# Fitting an antibody to an ABM domain

The antibody in this study covered a surface of strands, loops and short stretches of helix, where charged side chains lay among prolines and other nonpolar residues. That surface belonged to an ABM domain-containing protein from Acidobacteriota.

Target sequence: MFVALWEFEVKPGCEERFQKVHGPEGDWAKLFRSDANYQETRLLHDPEHPAMFLTLDFWASQQAYETFMTSHAAEYERLDAEGEKSTLRERKIGWFEQVDS

Starting antibody Fv: VH: QVQLQQSGPGLVKPSQTLSLTCGISGDSISSSTAVWNWLRQSPSRGLEWLGRTLYYGKWFNDYAVSMKSRITINPDTSRNQFSLQLNSVTPEDTAVYYCARFAYDDDDDDDYLEVVWGRGTLVTVSS VL: QSVLTQPPSASGTPGQRVTISCSGSSSDISGSKVNWYQQVPGKPPKLLIYYDDKRPSGVSDRFSGSKSGTSASLAISGLQSEDEADYYCEAYGSLGTALVFGGGTKLTVL

This is the structural model for those sequences.
Amino acid sequence: MFVALWEFEVKPGCEERFQKVHGPEGDWAKLFRSDANYQETRLLHDPEHPAMFLTLDFWASQQAYETFMTSHAAEYERLDAEGEKSTLRERKIGWFEQVDS
Amino acid sequence: QVQLQQSGPGLVKPSQTLSLTCGISGDSISSSTAVWNWLRQSPSRGLEWLGRTLYYGKWFNDYAVSMKSRITINPDTSRNQFSLQLNSVTPEDTAVYYCARFAYDDDDDDDYLEVVWGRGTLVTVSS
Amino acid sequence: QSVLTQPPSASGTPGQRVTISCSGSSSDISGSKVNWYQQVPGKPPKLLIYYDDKRPSGVSDRFSGSKSGTSASLAISGLQSEDEADYYCEAYGSLGTALVFGGGTKLTVL
């Protein structure tokens, strides 16, 4: 299981709008659900840092994730631009593989 | 118009506590779209963020990692102000201290930022 | 740790265009919104440009901002003597440093 991990600082007051774009039932997740290799998105909030959020996007493989992003570049750019309206900072933490036995 | 009024002593002895207050007019400290910051400026360190307080259903504080063990920022809703306490000061804490309001907008179509700084308070740490 | 690098000084003559650079990591520049401040001696900083390229009400259109890659830039066209000041870039940082400032650029009008 491949995981893309992102960190966001959200504008104070924009948390609901941010979640509508980046949440597990948000615009990104709806776009990703068009691909059978997409599994889910998890949205985490830092309880000590109320503006800080993490997204975890679960995919069957890194190749499936990269192929999807390449073939949907225009929609990616549109959603990315929409999401940036709610954020002060966005940082790709990295690409990870889940350690399962 | 939002204005910030800083007050506090300009001279503090080493090992003592620096205490400053920032009064707010034209806005509520409990604003859901504003963040209330303390910063300082010195020739050796430049502009340096110290910490912030913000209201999101309850009060939250974020502090600079370098200051975390010595700093406290307290909102006071009844006086519409917020304070800075910096413990165990040394001469390296000599600086002009600023409070600042960063206000954001949750309107979908507007990119908005309003920044208001206090006038600054020179605090000298000296025997 | 986040570091924003500015040239320590810049200069120009009246009427010229001057640019001041601000460079940092991809996450501090490309992934963040960059603000610019003007500071006249003896006064607090004043917001000049926000969110990379936007001007607050009351700021002259001689000031403009841009961002490309890991570099942000402040441009001042039609340079005037009152533009002589310190200029700081600022980005939103990671945990433990919510606002990250550049070291500042002293602009001299010759």

Numbering runs sequentially along each chain rather than by an antibody scheme. Every structure was computed, and every binding outcome is a prediction from the modelled interface, not a measurement. Each design was made from the best one so far, the incumbent, and compared with it.

## Design 1

The replacements were K to R at heavy-chain position 58 and Y to R at light-chain position 92. This variant was predicted to bind the target better than the starting antibody.

Heavy-chain K58 had made no lasting contact, whereas R58 formed a salt bridge with target E48 and a hydrogen bond to the backbone of target P47. Light-chain R92 lay against target L88 and R89, which the tyrosine had also contacted, and added a salt bridge with target E9. Both arginines thus found acidic partners, and either could have helped. Both were carried forward.

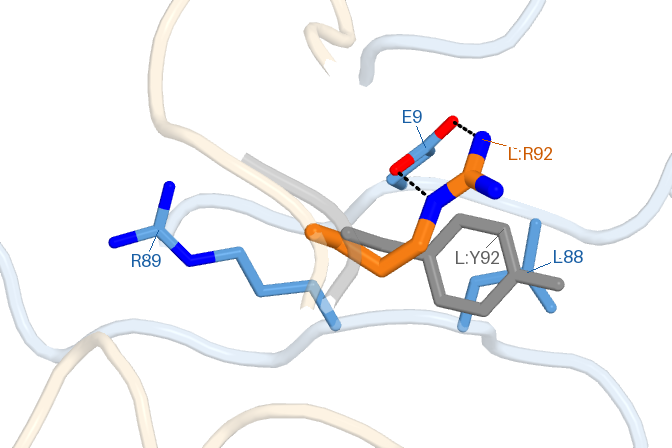
Light-chain Y to R at position 92 beside target E9, L88 and R89, with the old side chain gray, the new one orange and target residues blue. Dashes in these pictures mark polar contacts in a single prediction; the discussion ignores those that don't recur across predictions.

## Design 2

The light chain received Y to E at position 51 and R to Q at position 92. With these replacements, the predicted interaction was severely undermined.

Light-chain E51 formed a salt bridge with target K11 but lacked the tyrosine's packing against K11 and L88. Neutral light-chain Q92 kept only target L88, losing the bridge to E9. One new charge pair apparently could not repay these losses, and the incumbent stood.

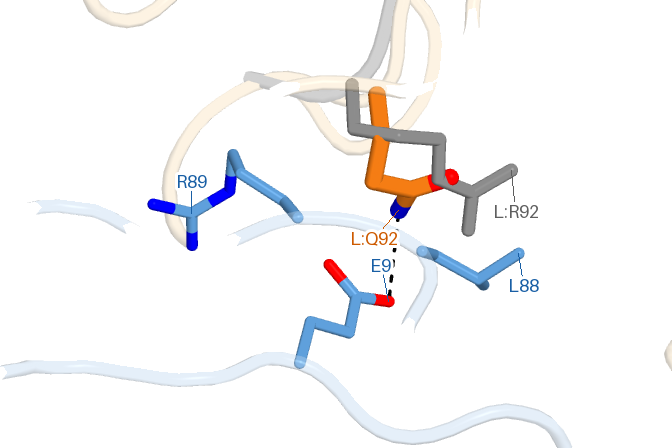
Light-chain R to Q at position 92, with target E9, L88 and R89.

## Design 3

The heavy chain received L to V at position 54 and D to T at position 106. Against the incumbent, predicted binding was about unchanged.

Heavy-chain L54 had only grazed target P50, so the shorter valine had little to lose. Heavy-chain T106 rested on target G13 as aspartate had, suggesting that this contact needed no charge. Neither replacement was kept.

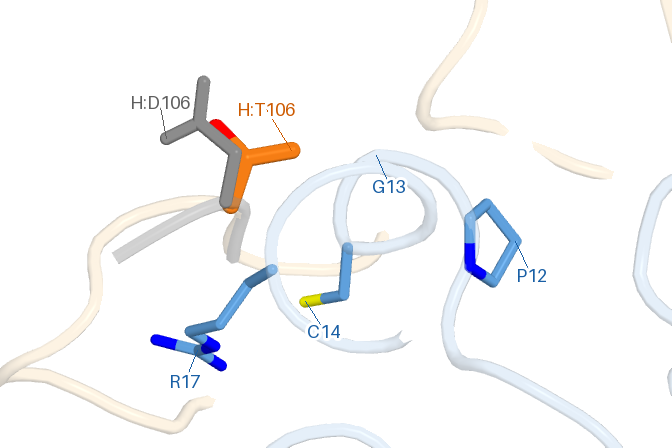
Heavy-chain D to T at position 106, with target P12, G13, C14 and R17.

## Design 4

This design combined F to K at heavy-chain position 60 with K to N at light-chain position 33. It was predicted to be a far worse binder than the incumbent and was discarded.

Heavy-chain F60 had packed against target E48 and P50, while light-chain K33 had hydrogen-bonded to the target backbone at E84, T87 and L88. The variant could not be placed reliably on the target, so its contacts offered no explanation.

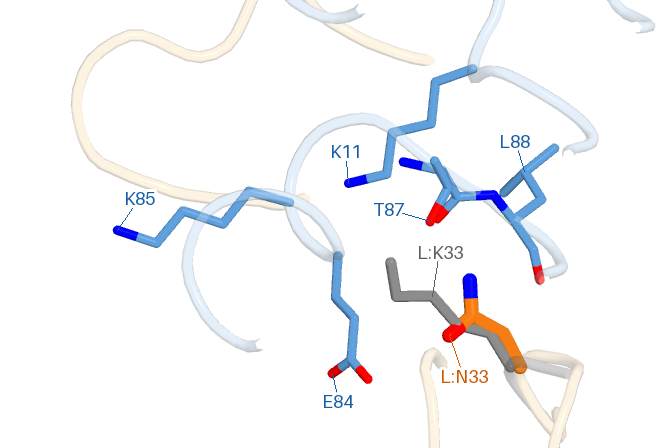
Light-chain K to N at position 33, laid onto the incumbent's pose, with target K11, E84, T87 and L88.

## Design 5

The light chain received R to H at position 92 and T to P at position 97. Together they weakened the modelled interaction, and neither was kept.

Light-chain H92 retained packing on target L88 and R89, but its link to E9 became a hydrogen bond instead of a salt bridge. Light-chain P97 reached target H49 and M52, where threonine had made no steady contact. Elsewhere, heavy-chain D111 lost its bridge to target K11, while heavy-chain D110 gained one to target K85. This design alone could not apportion the blame.

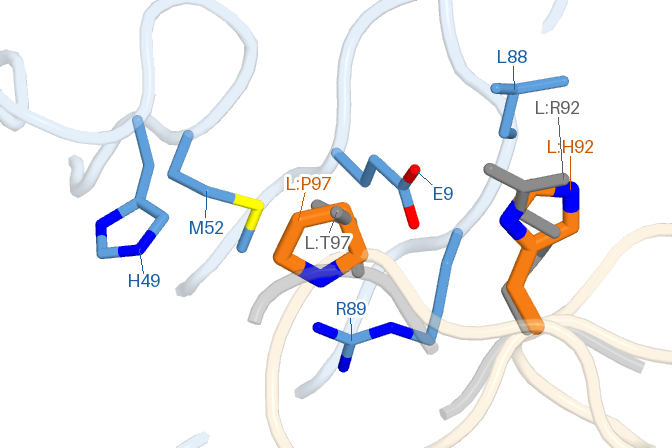
Light-chain R to H at position 92 and T to P at position 97, with target E9, H49, M52, L88 and R89.

## Design 6

The replacement was F to Y at heavy-chain position 60. It was predicted to leave binding about level with the incumbent.

Both rings packed against target E48 and P50, and the added hydroxyl evidently contributed little. Phenylalanine stayed.

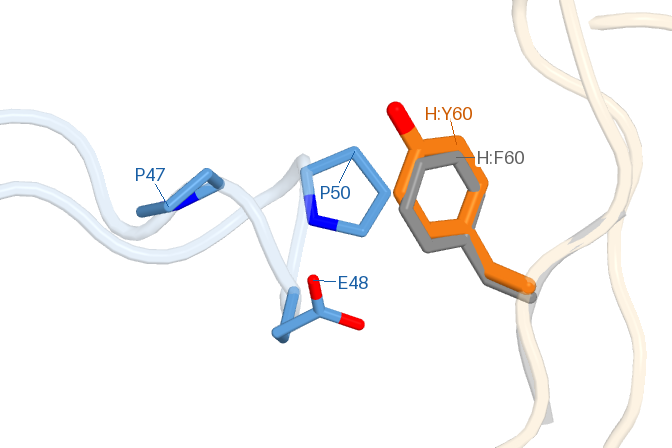
Heavy-chain F to Y at position 60, with target P47, E48 and P50.

## Design 7

The heavy chain received D to W at position 105 and D to Q at position 107. The variant was predicted to be about as good a binder as the incumbent.

The aspartates had merely brushed target C14 and R17, respectively, and their successors found no stable partners. Heavy-chain D106 exchanged packing on target G13 for a salt bridge with R17. The replaced positions seemed peripheral, and the incumbent remained.

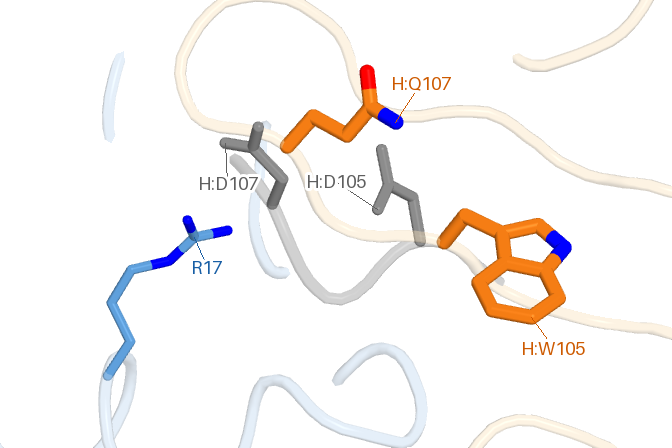
Heavy-chain D to W at position 105 and D to Q at position 107, with target R17.

## Design 8

The replacement was G to D at light-chain position 31. It undermined the predicted interaction and was dropped.

The backbone hydrogen bond with target E90 survived, and aspartate added packing on E90 and R91, although light-chain S27 lost its contact with target R91. An acid beside E90 may have been unfavorable, or the loop may have needed glycine's flexibility.

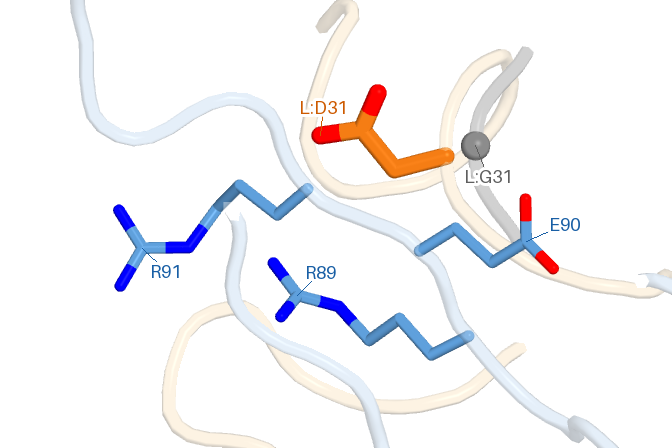
Light-chain G to D at position 31, with target R89, E90 and R91.

## Design 9

This design paired R to F at heavy-chain position 52 with L to T at light-chain position 95. Against the incumbent, it was predicted to be a much poorer binder and was set aside.

Heavy-chain R52 had formed a salt bridge with target E9, which phenylalanine cannot do, whereas light-chain L95 had scarcely reached target D46. The lost charge was the likelier cause, but the replacements were not separated and no dependable pose emerged.

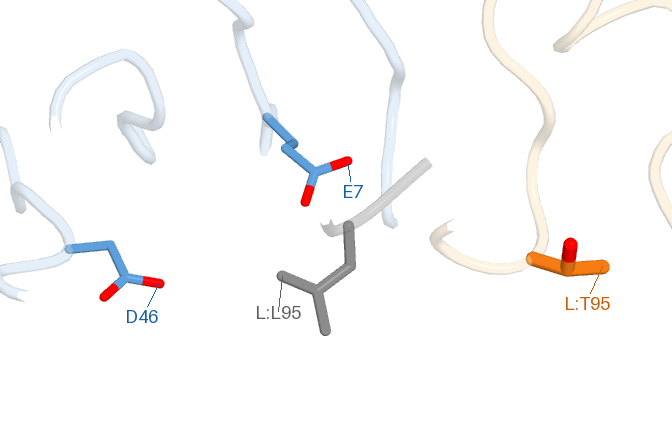
Light-chain L to T at position 95, laid onto the incumbent's pose, with target E7 and D46.

## Design 10

Here T to P at light-chain position 97 was made alone. The variant was predicted to bind the target far worse than the incumbent.

Proline gained only glancing contacts with target E9 and M52, while light-chain S27 and K33 lost their packing on target R91 and L88, respectively. Because threonine had no steady contact to lose, proline's rigid backbone probably acted indirectly, by disturbing the light-chain loops. Threonine stayed.

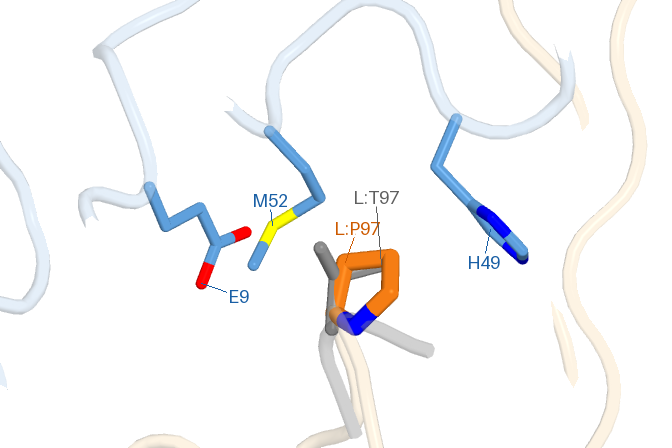
Light-chain T to P at position 97, with target E9, H49 and M52.

## Design 11

The replacements were F to I at heavy-chain position 60 and S to L at light-chain position 94. As a result, the computed interaction weakened.

Heavy-chain I60 kept target P50 but lost E48, and light-chain L94 packed on target R91 where serine had grazed R89. Heavy-chain R52 also lost its bridge to target E9. New contacts from heavy-chain D110 to target K11 and K85 apparently did not compensate, and neither replacement was kept.

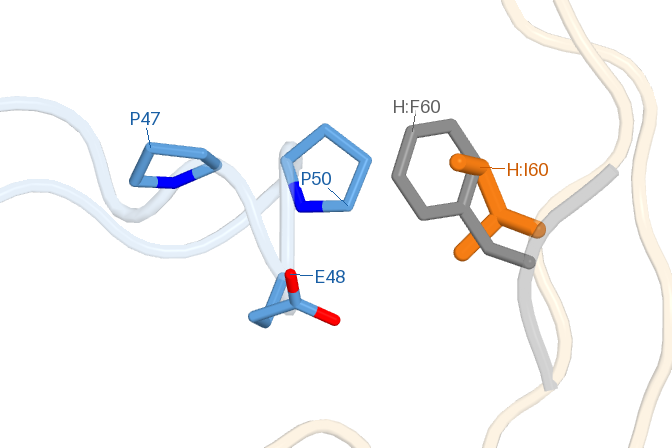
Heavy-chain F to I at position 60, with target P47, E48 and P50.

## Design 12

This design joined F to Y at heavy-chain position 60 with T to P at light-chain position 97. Relative to the incumbent, it was predicted to bind far more poorly and was discarded.

Heavy-chain Y60 touched only target P50. Light-chain P97 packed on target H49 and M52, but light-chain K33 again lost its packing on target L88. Designs 6 and 10 pointed to proline as the main liability.

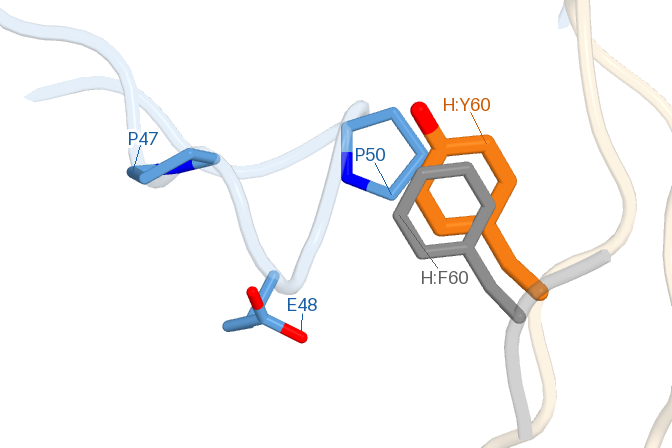
Heavy-chain F to Y at position 60, with target P47, E48 and P50.

## Design 13

The replacement was Y to I at light-chain position 51. This variant was predicted to be a far worse binder than the incumbent.

Tyrosine had lain against target K11 and L88, but isoleucine held neither, and heavy-chain D111 lost its bridge to K11. A shorter, branched side chain probably lacked the ring's reach and flat face. Tyrosine stayed.

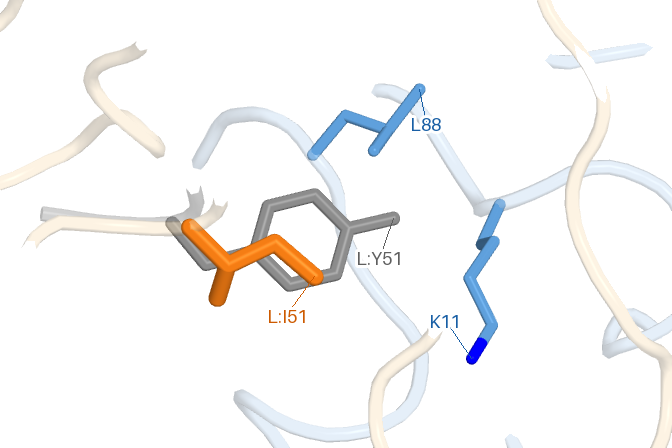
Light-chain Y to I at position 51, with target K11 and L88.

## Design 14

The replacement was D to H at heavy-chain position 106. It reinforced the predicted interaction.

Aspartate had simply rested on target G13. Histidine kept that contact, hydrogen-bonded to the G13 backbone and also packed on target C14. Its polar ring seemed to suit this loop in a way that neither aspartate nor threonine had. This design became the incumbent.

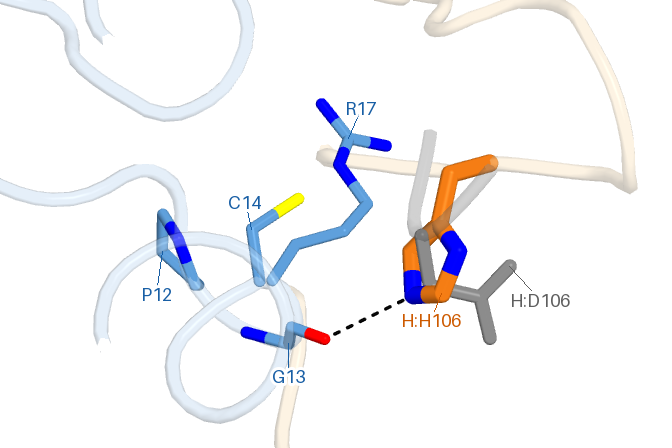
Heavy-chain D to H at position 106, with target P12, G13, C14 and R17.

## Design 15

The replacement was R to P at heavy-chain position 58. Against the incumbent, it was predicted to leave binding about the same.

Proline gave up both the salt bridge to target E48 and the hydrogen bond to target P47, so these apparently added little. By inference, light-chain R92 was the likelier source of the gain in design 1. The incumbent, with heavy-chain R58, was retained.

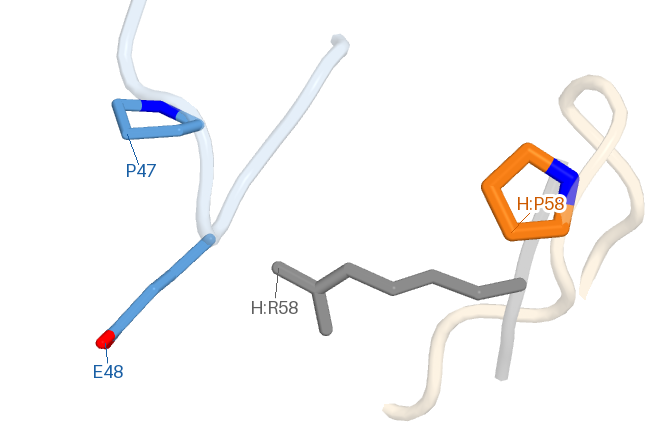
Heavy-chain R to P at position 58, with target P47 and E48.

## What the target asked of a binder

Design 14 was the best overall, carrying heavy-chain R58 and H106 and light-chain R92. Its interface was modelled with confidence, and it was predicted to bind far better than the starting antibody.

Final sequence: VH: QVQLQQSGPGLVKPSQTLSLTCGISGDSISSSTAVWNWLRQSPSRGLEWLGRTLYYGRWFNDYAVSMKSRITINPDTSRNQFSLQLNSVTPEDTAVYYCARFAYDHDDDDDYLEVVWGRGTLVTVSS VL: QSVLTQPPSASGTPGQRVTISCSGSSSDISGSKVNWYQQVPGKPPKLLIYYDDKRPSGVSDRFSGSKSGTSASLAISGLQSEDEADYYCEARGSLGTALVFGGGTKLTVL

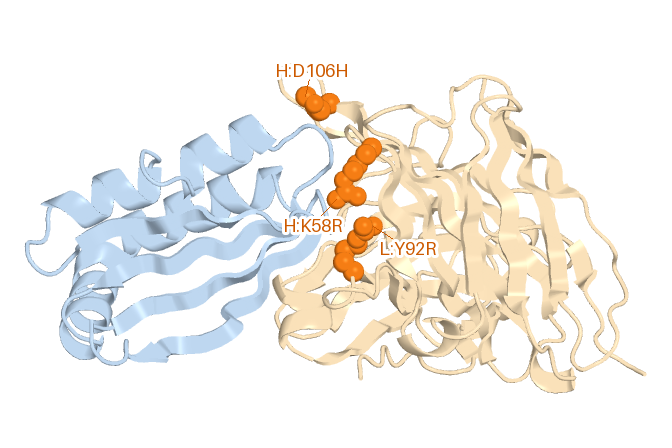
The whole final complex, with the target pale blue, the binder pale orange and side chains that differ from the start as orange spheres.

The predictions favored an interface built around target E9, K11 and the strand from L88 to E90. On the light chain, that meant arginine at position 92 for both charge pairing and packing, tyrosine at 51 against target K11 and L88, and glycine at 31 beside the strand. On the heavy chain, they favored histidine at 106 for packing and hydrogen bonding, and accepted either phenylalanine or tyrosine at 60. The basic side chains of heavy-chain R52 and light-chain K33 also appeared worth keeping, although neither was replaced alone.

Heavy-chain positions 54, 58, 105 and 107 tolerated the replacements tried. The predictions argued against light-chain proline at 97, isoleucine at 51 and aspartate at 31, and against trading established contacts for new ones merely because they were available.